Interviewer: The target is a beta-1,4-galactosyltransferase from Halobacteria, possibly a single domain: MIFGTVGTHDQSFNRLLAGLDELADDYDEIVAQVGHSTYRPEHIQWFDFVSESKINEYYQNASVVVGHAGAGTILTALSYRKPLVLMPRRKQYDEHLDNHQLELTEALRDRDDVFVVANVDDLKGAIDKALAHTPTTSESAGELATYLSANIDQMVD

The starting binder is a 64-residue minibinder: HDEDEEEEEERERELKDKLQRDIIYFFKYLRKSGYFNDTDDYKEFLKVLKKAVKKHPFLKNVYD

This is the structural model for those sequences.
Amino acid sequence: MIFGTVGTHDQSFNRLLAGLDELADDYDEIVAQVGHSTYRPEHIQWFDFVSESKINEYYQNASVVVGHAGAGTILTALSYRKPLVLMPRRKQYDEHLDNHQLELTEALRDRDDVFVVANVDDLKGAIDKALAHTPTTSESAGELATYLSANIDQMVD
Amino acid sequence: HDEDEEEEEERERELKDKLQRDIIYFFKYLRKSGYFNDTDDYKEFLKVLKKAVKKHPFLKNVYD
Repeated sequence: MIFGTVGTHDQSFNRLLAGLDELADDYDEIVAQVGHSTYRPEHIQWFDFVSESKINEYYQNASVVVGHAGAGTILTALSYRKPLVLMPRRKQYDEHLDNHQLELTEALRDRDDVFVVANVDDLKGAIDKALAHTPTTSESAGELATYLSANIDQMVD
Repeated sequence: HDEDEEEEEERERELKDKLQRDIIYFFKYLRKSGYFNDTDDYKEFLKVLKKAVKKHPFLKNVYD
């Protein structure tokens, strides 16, 4: 299963959703979270919102996650060790208030489990690379992540 | 009144910019240093971000 998601941001990300919809015949199953987007897929399975436990089931069952480059989407996919295809939302297309998702994708560009696309024409190629990916990760103690989590917690408290 | 609103918007922008920079540092440095590649660390960071957005809804745009 390919899990597509545009998160829950209130501006539409119809470019990604239409791109996934056109790929319905190329893969066994595509399921897309459309969120607040106005595009309604014609050929793939989709939903707007479900419970957090149900969202986590989609991530767990995914062979590849295809999403906007929201920090929540990225962290969730990586927490399940999923190969990730990212298309950043762009201000120029009225998809977000700024271009901060571009900066997030640049920070991830040297990962072997993240594949960044600028436009829908590259989407299939990126999905095929992600499906062929063999994880090479090793696990280590997360002392630095604990430090950063505490630092962010101080900022919002 | 209008000045107070303008100051609050600037403070909110500064917090959003700081959170964005911290997220970028997390992705760049943690993987490069070898200290952050565990799924538990991603889950812990996600919890902190959700807490931040719950307390300060204007941060949702950084999360999403």

Where do they meet?

Designer: Mostly on a hydrophobic, helical surface of the target, including L75, L104, L108, I152 and M155, bordered by polar residues such as H9, D110 and R111. The binder covers it with its first two helices and reaches the edge with its tail. All structures and binding effects here are computed, not observed.

Interviewer: Would Y to A at position 35, with V to L at 48, alter the binder's predicted binding?

Designer: Essentially no, so the start remains the running best. Y35 only grazes a target loop, leaving alanine little to lose. L48, in the second helix, keeps valine's contact with the target's I152 and adds S149, without evident benefit.

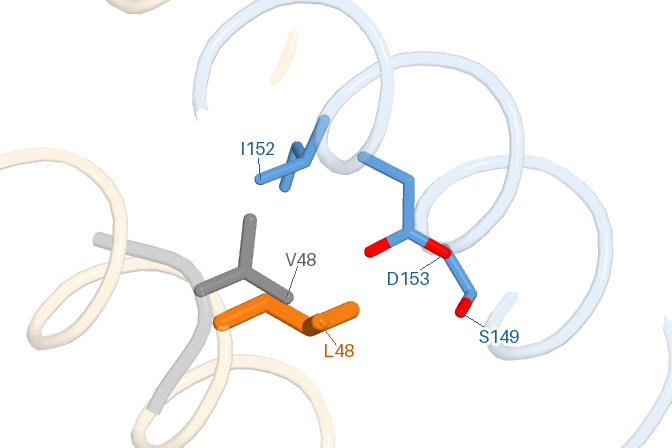
V to L at 48 beside the target's S149, I152 and D153, with the old side chain gray, the new orange and target residues blue. Each close-up shows one of several predicted models, with close polar atoms joined by dashes; the description keeps to bonds found in a majority of the models.

Interviewer: What's the likely effect of V to H at 48 and A to M at 52?

Designer: Likely a large loss in binding, with no reliable placement on the target. V48 rests against the target's I152, and A52 skims its V156. Polar histidine may suit that greasy surface poorly, or methionine may be too long.

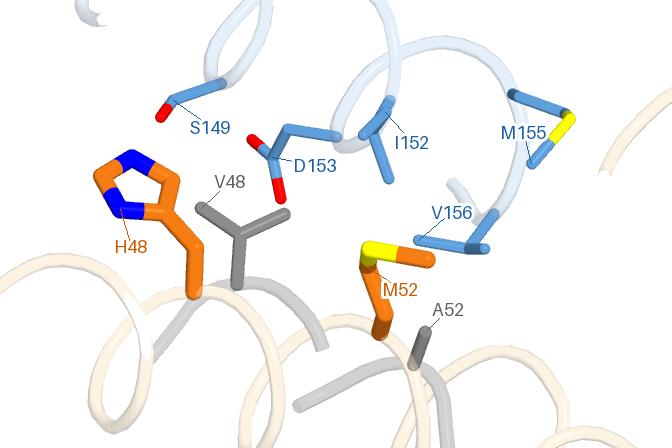
V to H at 48 and A to M at 52, overlaid on the earlier pose near the target's I152 and V156.

Interviewer: Does a variant with Y to I at 42 and D to A at 64 bind less or more avidly?

Designer: More avidly, by prediction, and it becomes the running best. I42 keeps tyrosine's packing against the target's L75, L78 and S79 but drops its hydrogen bond to R111. That arginine now bonds with the binder's D38 and L30 backbone, perhaps because it has more room. Terminal A64 gives up hydrogen bonds but still touches the target's H9. Either change could be responsible.

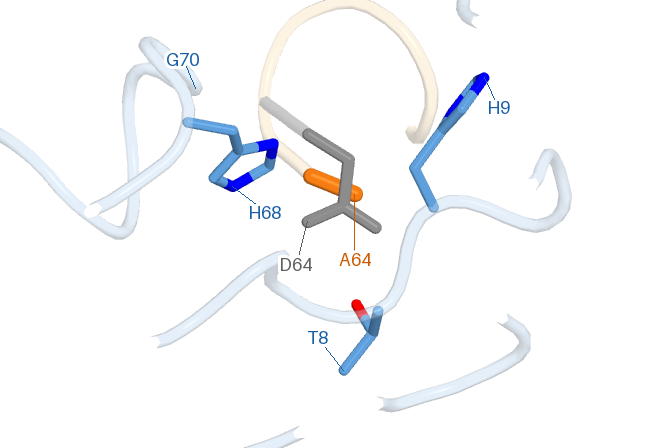
D to A at 64 near the target's T8, H9 and H68.

Interviewer: Do F to W at 27 and N to D at 61 leave affinity intact?

Designer: No, predicted affinity drops sharply, and the binding mode becomes uncertain. F27, in the first helix, nestles among the target's A71, I74, L75, L104 and L108, where tryptophan may not fit. N61 has only glancing contacts, but the added negative charge could also matter.

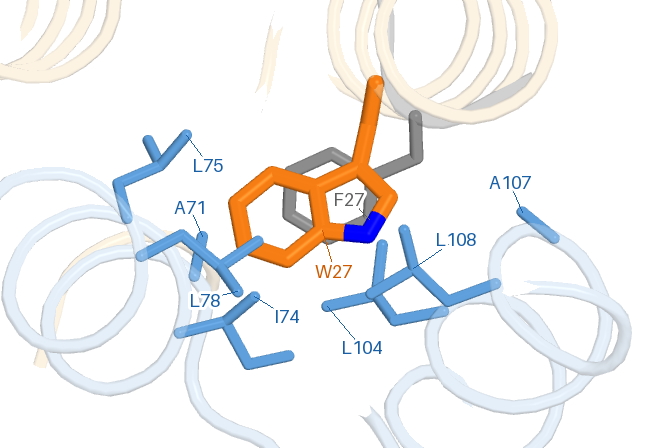
F to W at 27, overlaid on the earlier pose among the target's I74, L75, L104 and L108.

Interviewer: Is the binder improved by F to L at 27 and L to Y at 30?

Designer: It appears not; predicted binding holds level, and neither change is kept. L27 retains only the target's L108, and Y30 loses the backbone hydrogen bond to its R111. New hydrogen bonds from the binder's Q20 to the target's H100 and E103 may compensate.

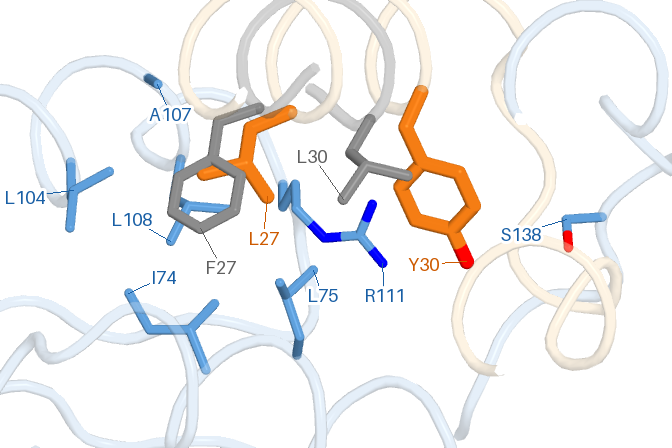
F to L at 27 and L to Y at 30 near the target's L108 and R111.

Interviewer: Would L to N at 15 and H to Y at 56 make it bind differently?

Designer: Yes, more weakly in the prediction. L15 leans on the target's M155, a hydrophobic contact that polar asparagine abandons. Y56 sits closer against the target's V156, but the binder shifts, and its I23 and F26 leave the target's A71 and L75.

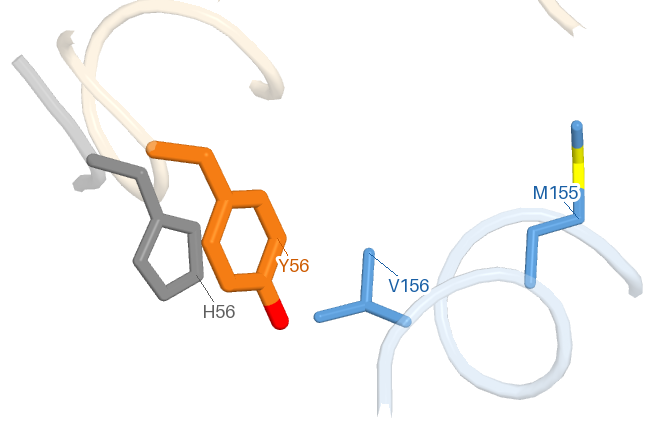
H to Y at 56 beside the target's M155 and V156.

Interviewer: What should we expect from F to L at 26 and A to T at 52?

Designer: Likely a severe loss, with no dependable docking. F26 spans the target's L75, A145 and L148, which leucine may be too small to do. Branched threonine could also crowd the target's I152 and V156, or strain the binder's helix.

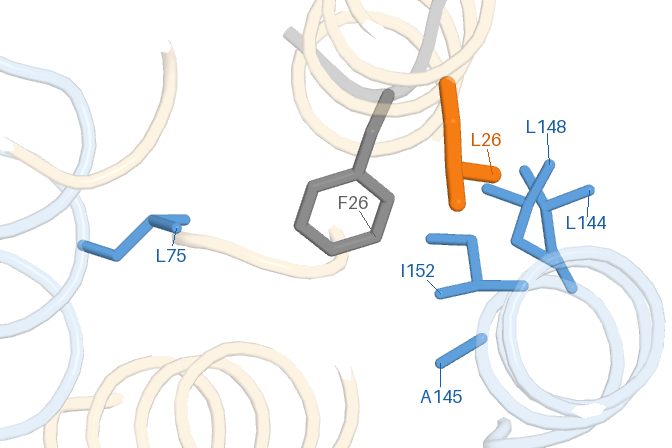
F to L at 26, overlaid on the earlier pose near the target's L75, A145 and L148.

Interviewer: With I to L at 42 and F to L at 45, is binding less or more avid?

Designer: Much less avid, as modelled. Both second-helix positions lose the target's L75, and 45 also trades the target's L148 and I152 for A145. The binder shifts, pulling its F26 off L75 too. Shape seems to matter here as well as hydrophobicity.

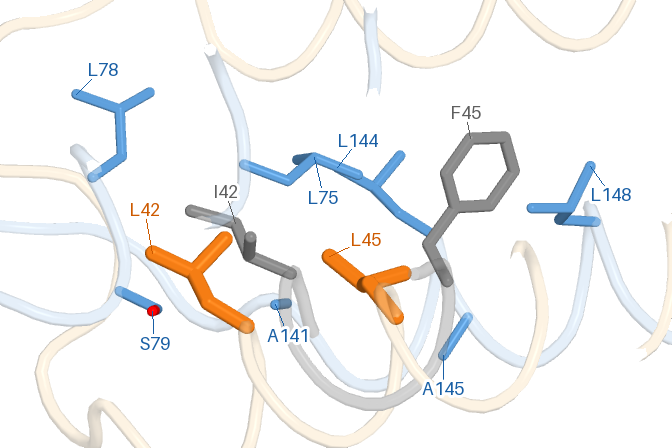
I to L at 42 and F to L at 45 near the target's L75, L78 and L148.

Interviewer: Does affinity survive D to A at 40 and A to F at 52?

Designer: No, computed affinity falls steeply. Position 40 makes no lasting target contact either way. F52 presses on the target's I152 and V156, which alanine only skims, but the binder moves and loses contacts from I23 and F26. The ring may act as a wedge.

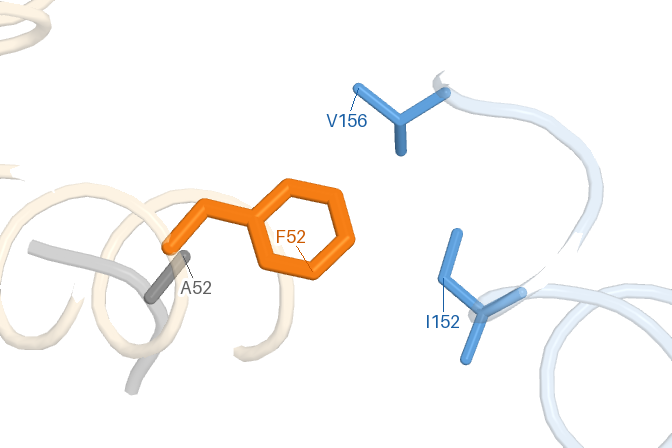
A to F at 52 beside the target's I152 and V156.

Interviewer: Do L to R at 49 and K to P at 60 improve the binder?

Designer: It appears not; predicted binding worsens greatly, and no convincing complex forms. L49 lies near the target's L75 and I152, an awkward place for a charge. K60 merely brushes the target's T8, but proline could disrupt the binder's third helix.

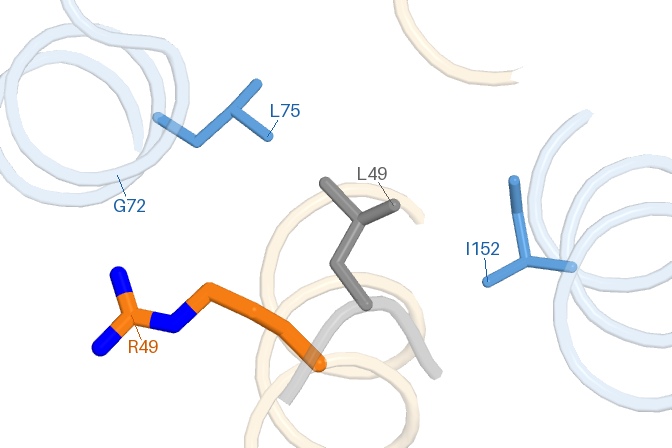
L to R at 49 near the target's G72, L75 and I152.

Interviewer: Would L to D at 46, with V to L at 48, make any difference?

Designer: Yes, it is predicted to bind far more weakly, without a trustworthy pose. L46 covers the target's L75 and T76, where burying aspartate should be costly. L48, by the target's I152, is tolerated in the first variant, so D46 is the likelier cause.

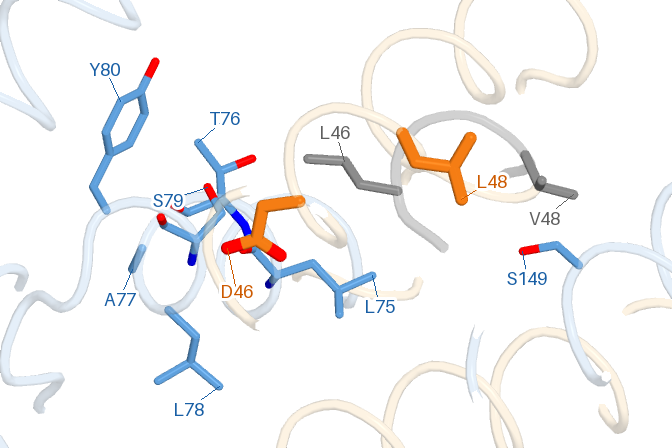
L to D at 46 and V to L at 48, overlaid on the earlier pose near the target's L75, T76 and S149.

Interviewer: What's the likely effect of F to K at 36 and D to E at 38?

Designer: Likely a gain, and this is the new running best. In the loop after the first helix, F36 hardly meets the target, whereas K36 forms a backbone-to-backbone hydrogen bond with its E139. E38 preserves the salt bridge to the target's R111. The binder's Q20 and Y29 also gain hydrogen bonds, to the target's D98 and G142. The loop may sit better, though neither change can be credited alone.

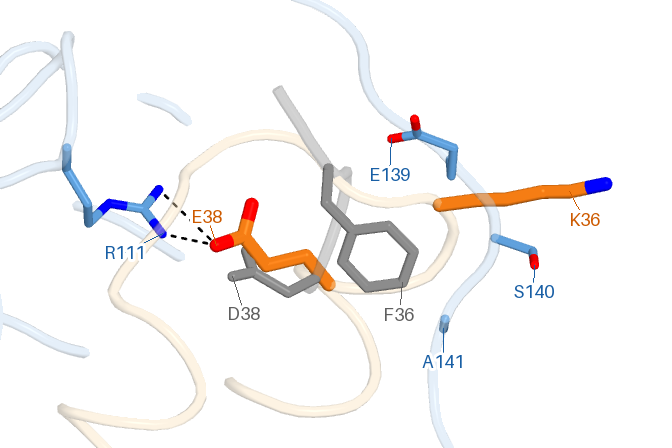
F to K at 36 and D to E at 38 near the target's R111 and E139, with the old binder overlaid on the new pose.

Interviewer: Do L to Y at 30 and R to Y at 31 make binding less or more avid?

Designer: Less avid, in the model. These residues end the first helix. Both lose backbone hydrogen bonds to the target's R111, and uncharged Y31 forfeits the salt bridge to its D110. Since Y30 appears in an earlier neutral variant, losing R31 is the stronger suspect.

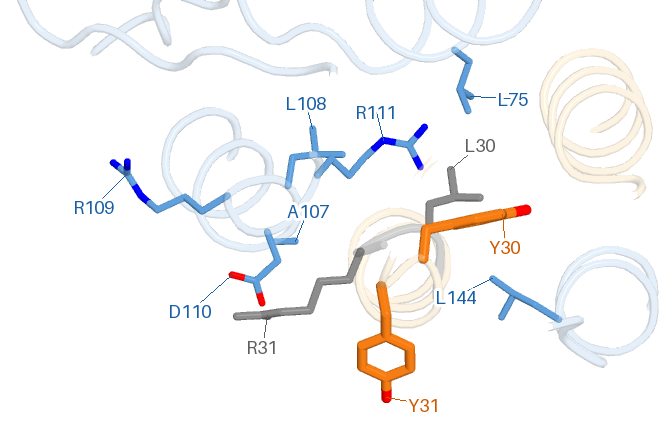
L to Y at 30 and R to Y at 31 near the target's D110 and R111.

Interviewer: Is affinity intact after D to N at 2 and D to I at 22?

Designer: Yes, predicted affinity is about the same, and the running best stands. Position 2 stays out of contact. D22 grazes the target's N151, while I22 packs against its I152 and M155. Hydrogen bonds lost from the binder's Y29, T39 and K55 may offset that hydrophobic contact.

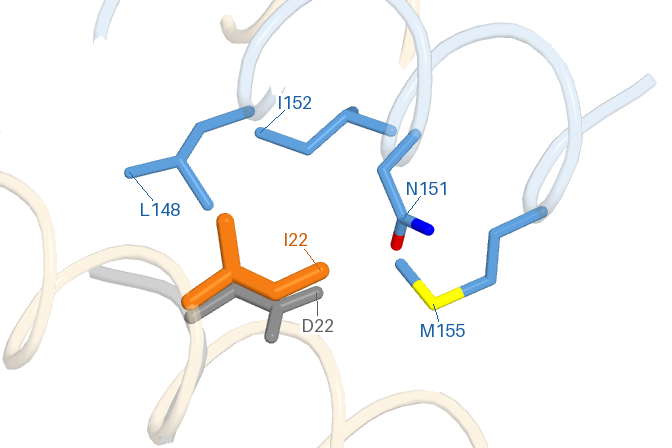
D to I at 22 near the target's N151, I152 and M155.

Interviewer: Is the binder improved by Q to T at 20 and N to W at 37?

Designer: It appears not; modelled binding worsens. Q20 hydrogen-bonds to the target's D98 and lies against its H100, while shorter threonine misses D98 and scarcely reaches H100. W37, in the loop, finds no stable partner to replace asparagine's faint contact with the target's A141.

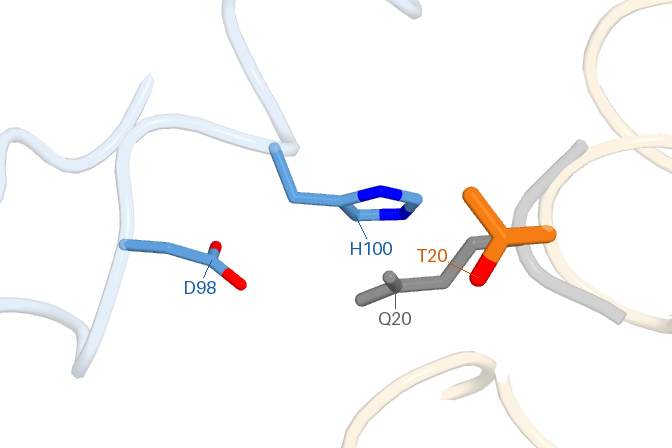
Q to T at 20 near the target's D98 and H100.

Interviewer: Would K to R at 28 and N to S at 61 shift binding?

Designer: No, essentially no shift is predicted. R28 loosens the contact with the target's A107, and S61 gives up packing on its H9 and a hydrogen bond to its D10. These peripheral contacts seem dispensable.

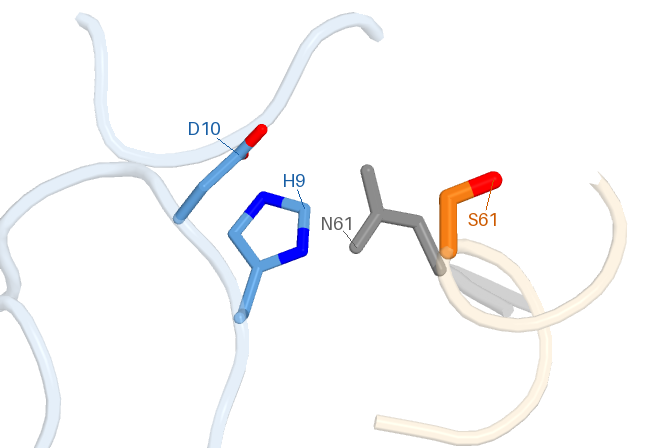
N to S at 61 near the target's H9 and D10.

Interviewer: Which design is best overall?

Designer: The one carrying Y to I at 42, D to A at 64, F to K at 36 and D to E at 38. It is predicted to bind far better than the start, with a confidently modelled interface: HDEDEEEEEERERELKDKLQRDIIYFFKYLRKSGYKNETDDIKEFLKVLKKAVKKHPFLKNVYA

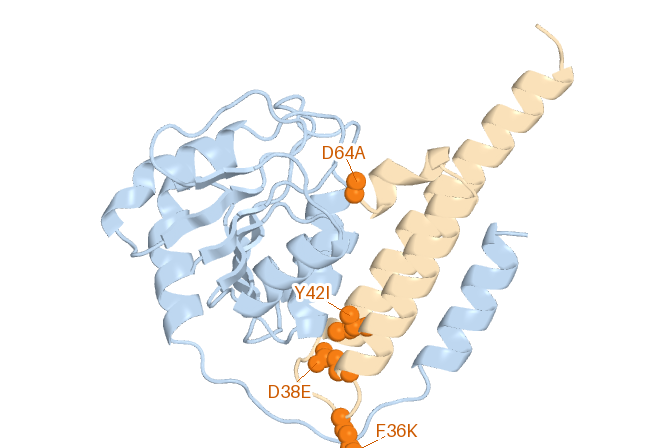
The final complex, with the target pale blue, the binder pale orange and side chains that differ from the start as orange spheres.

Interviewer: What does this target want from a binder?

Designer: Changes come in pairs, so single-position lessons are inferences. The predictions favor a well-fitted hydrophobic core around the target's L75, made from the binder's F26, F27, I42, F45 and L46, with leucines at 15 and 19 covering the target's M155. Position 27 can accept leucine, and 48 valine or leucine.

Around that core, they favor polar partners: glutamine at 20 for the target's D98, arginine at 31 for its D110, an acid at 38 for its R111, and a loop with K36 whose backbone pairs with its E139. They argue against charges at 46 or 49, tryptophan at 27, shrinking the rings at 26 or 45, and enlarging alanine at 52.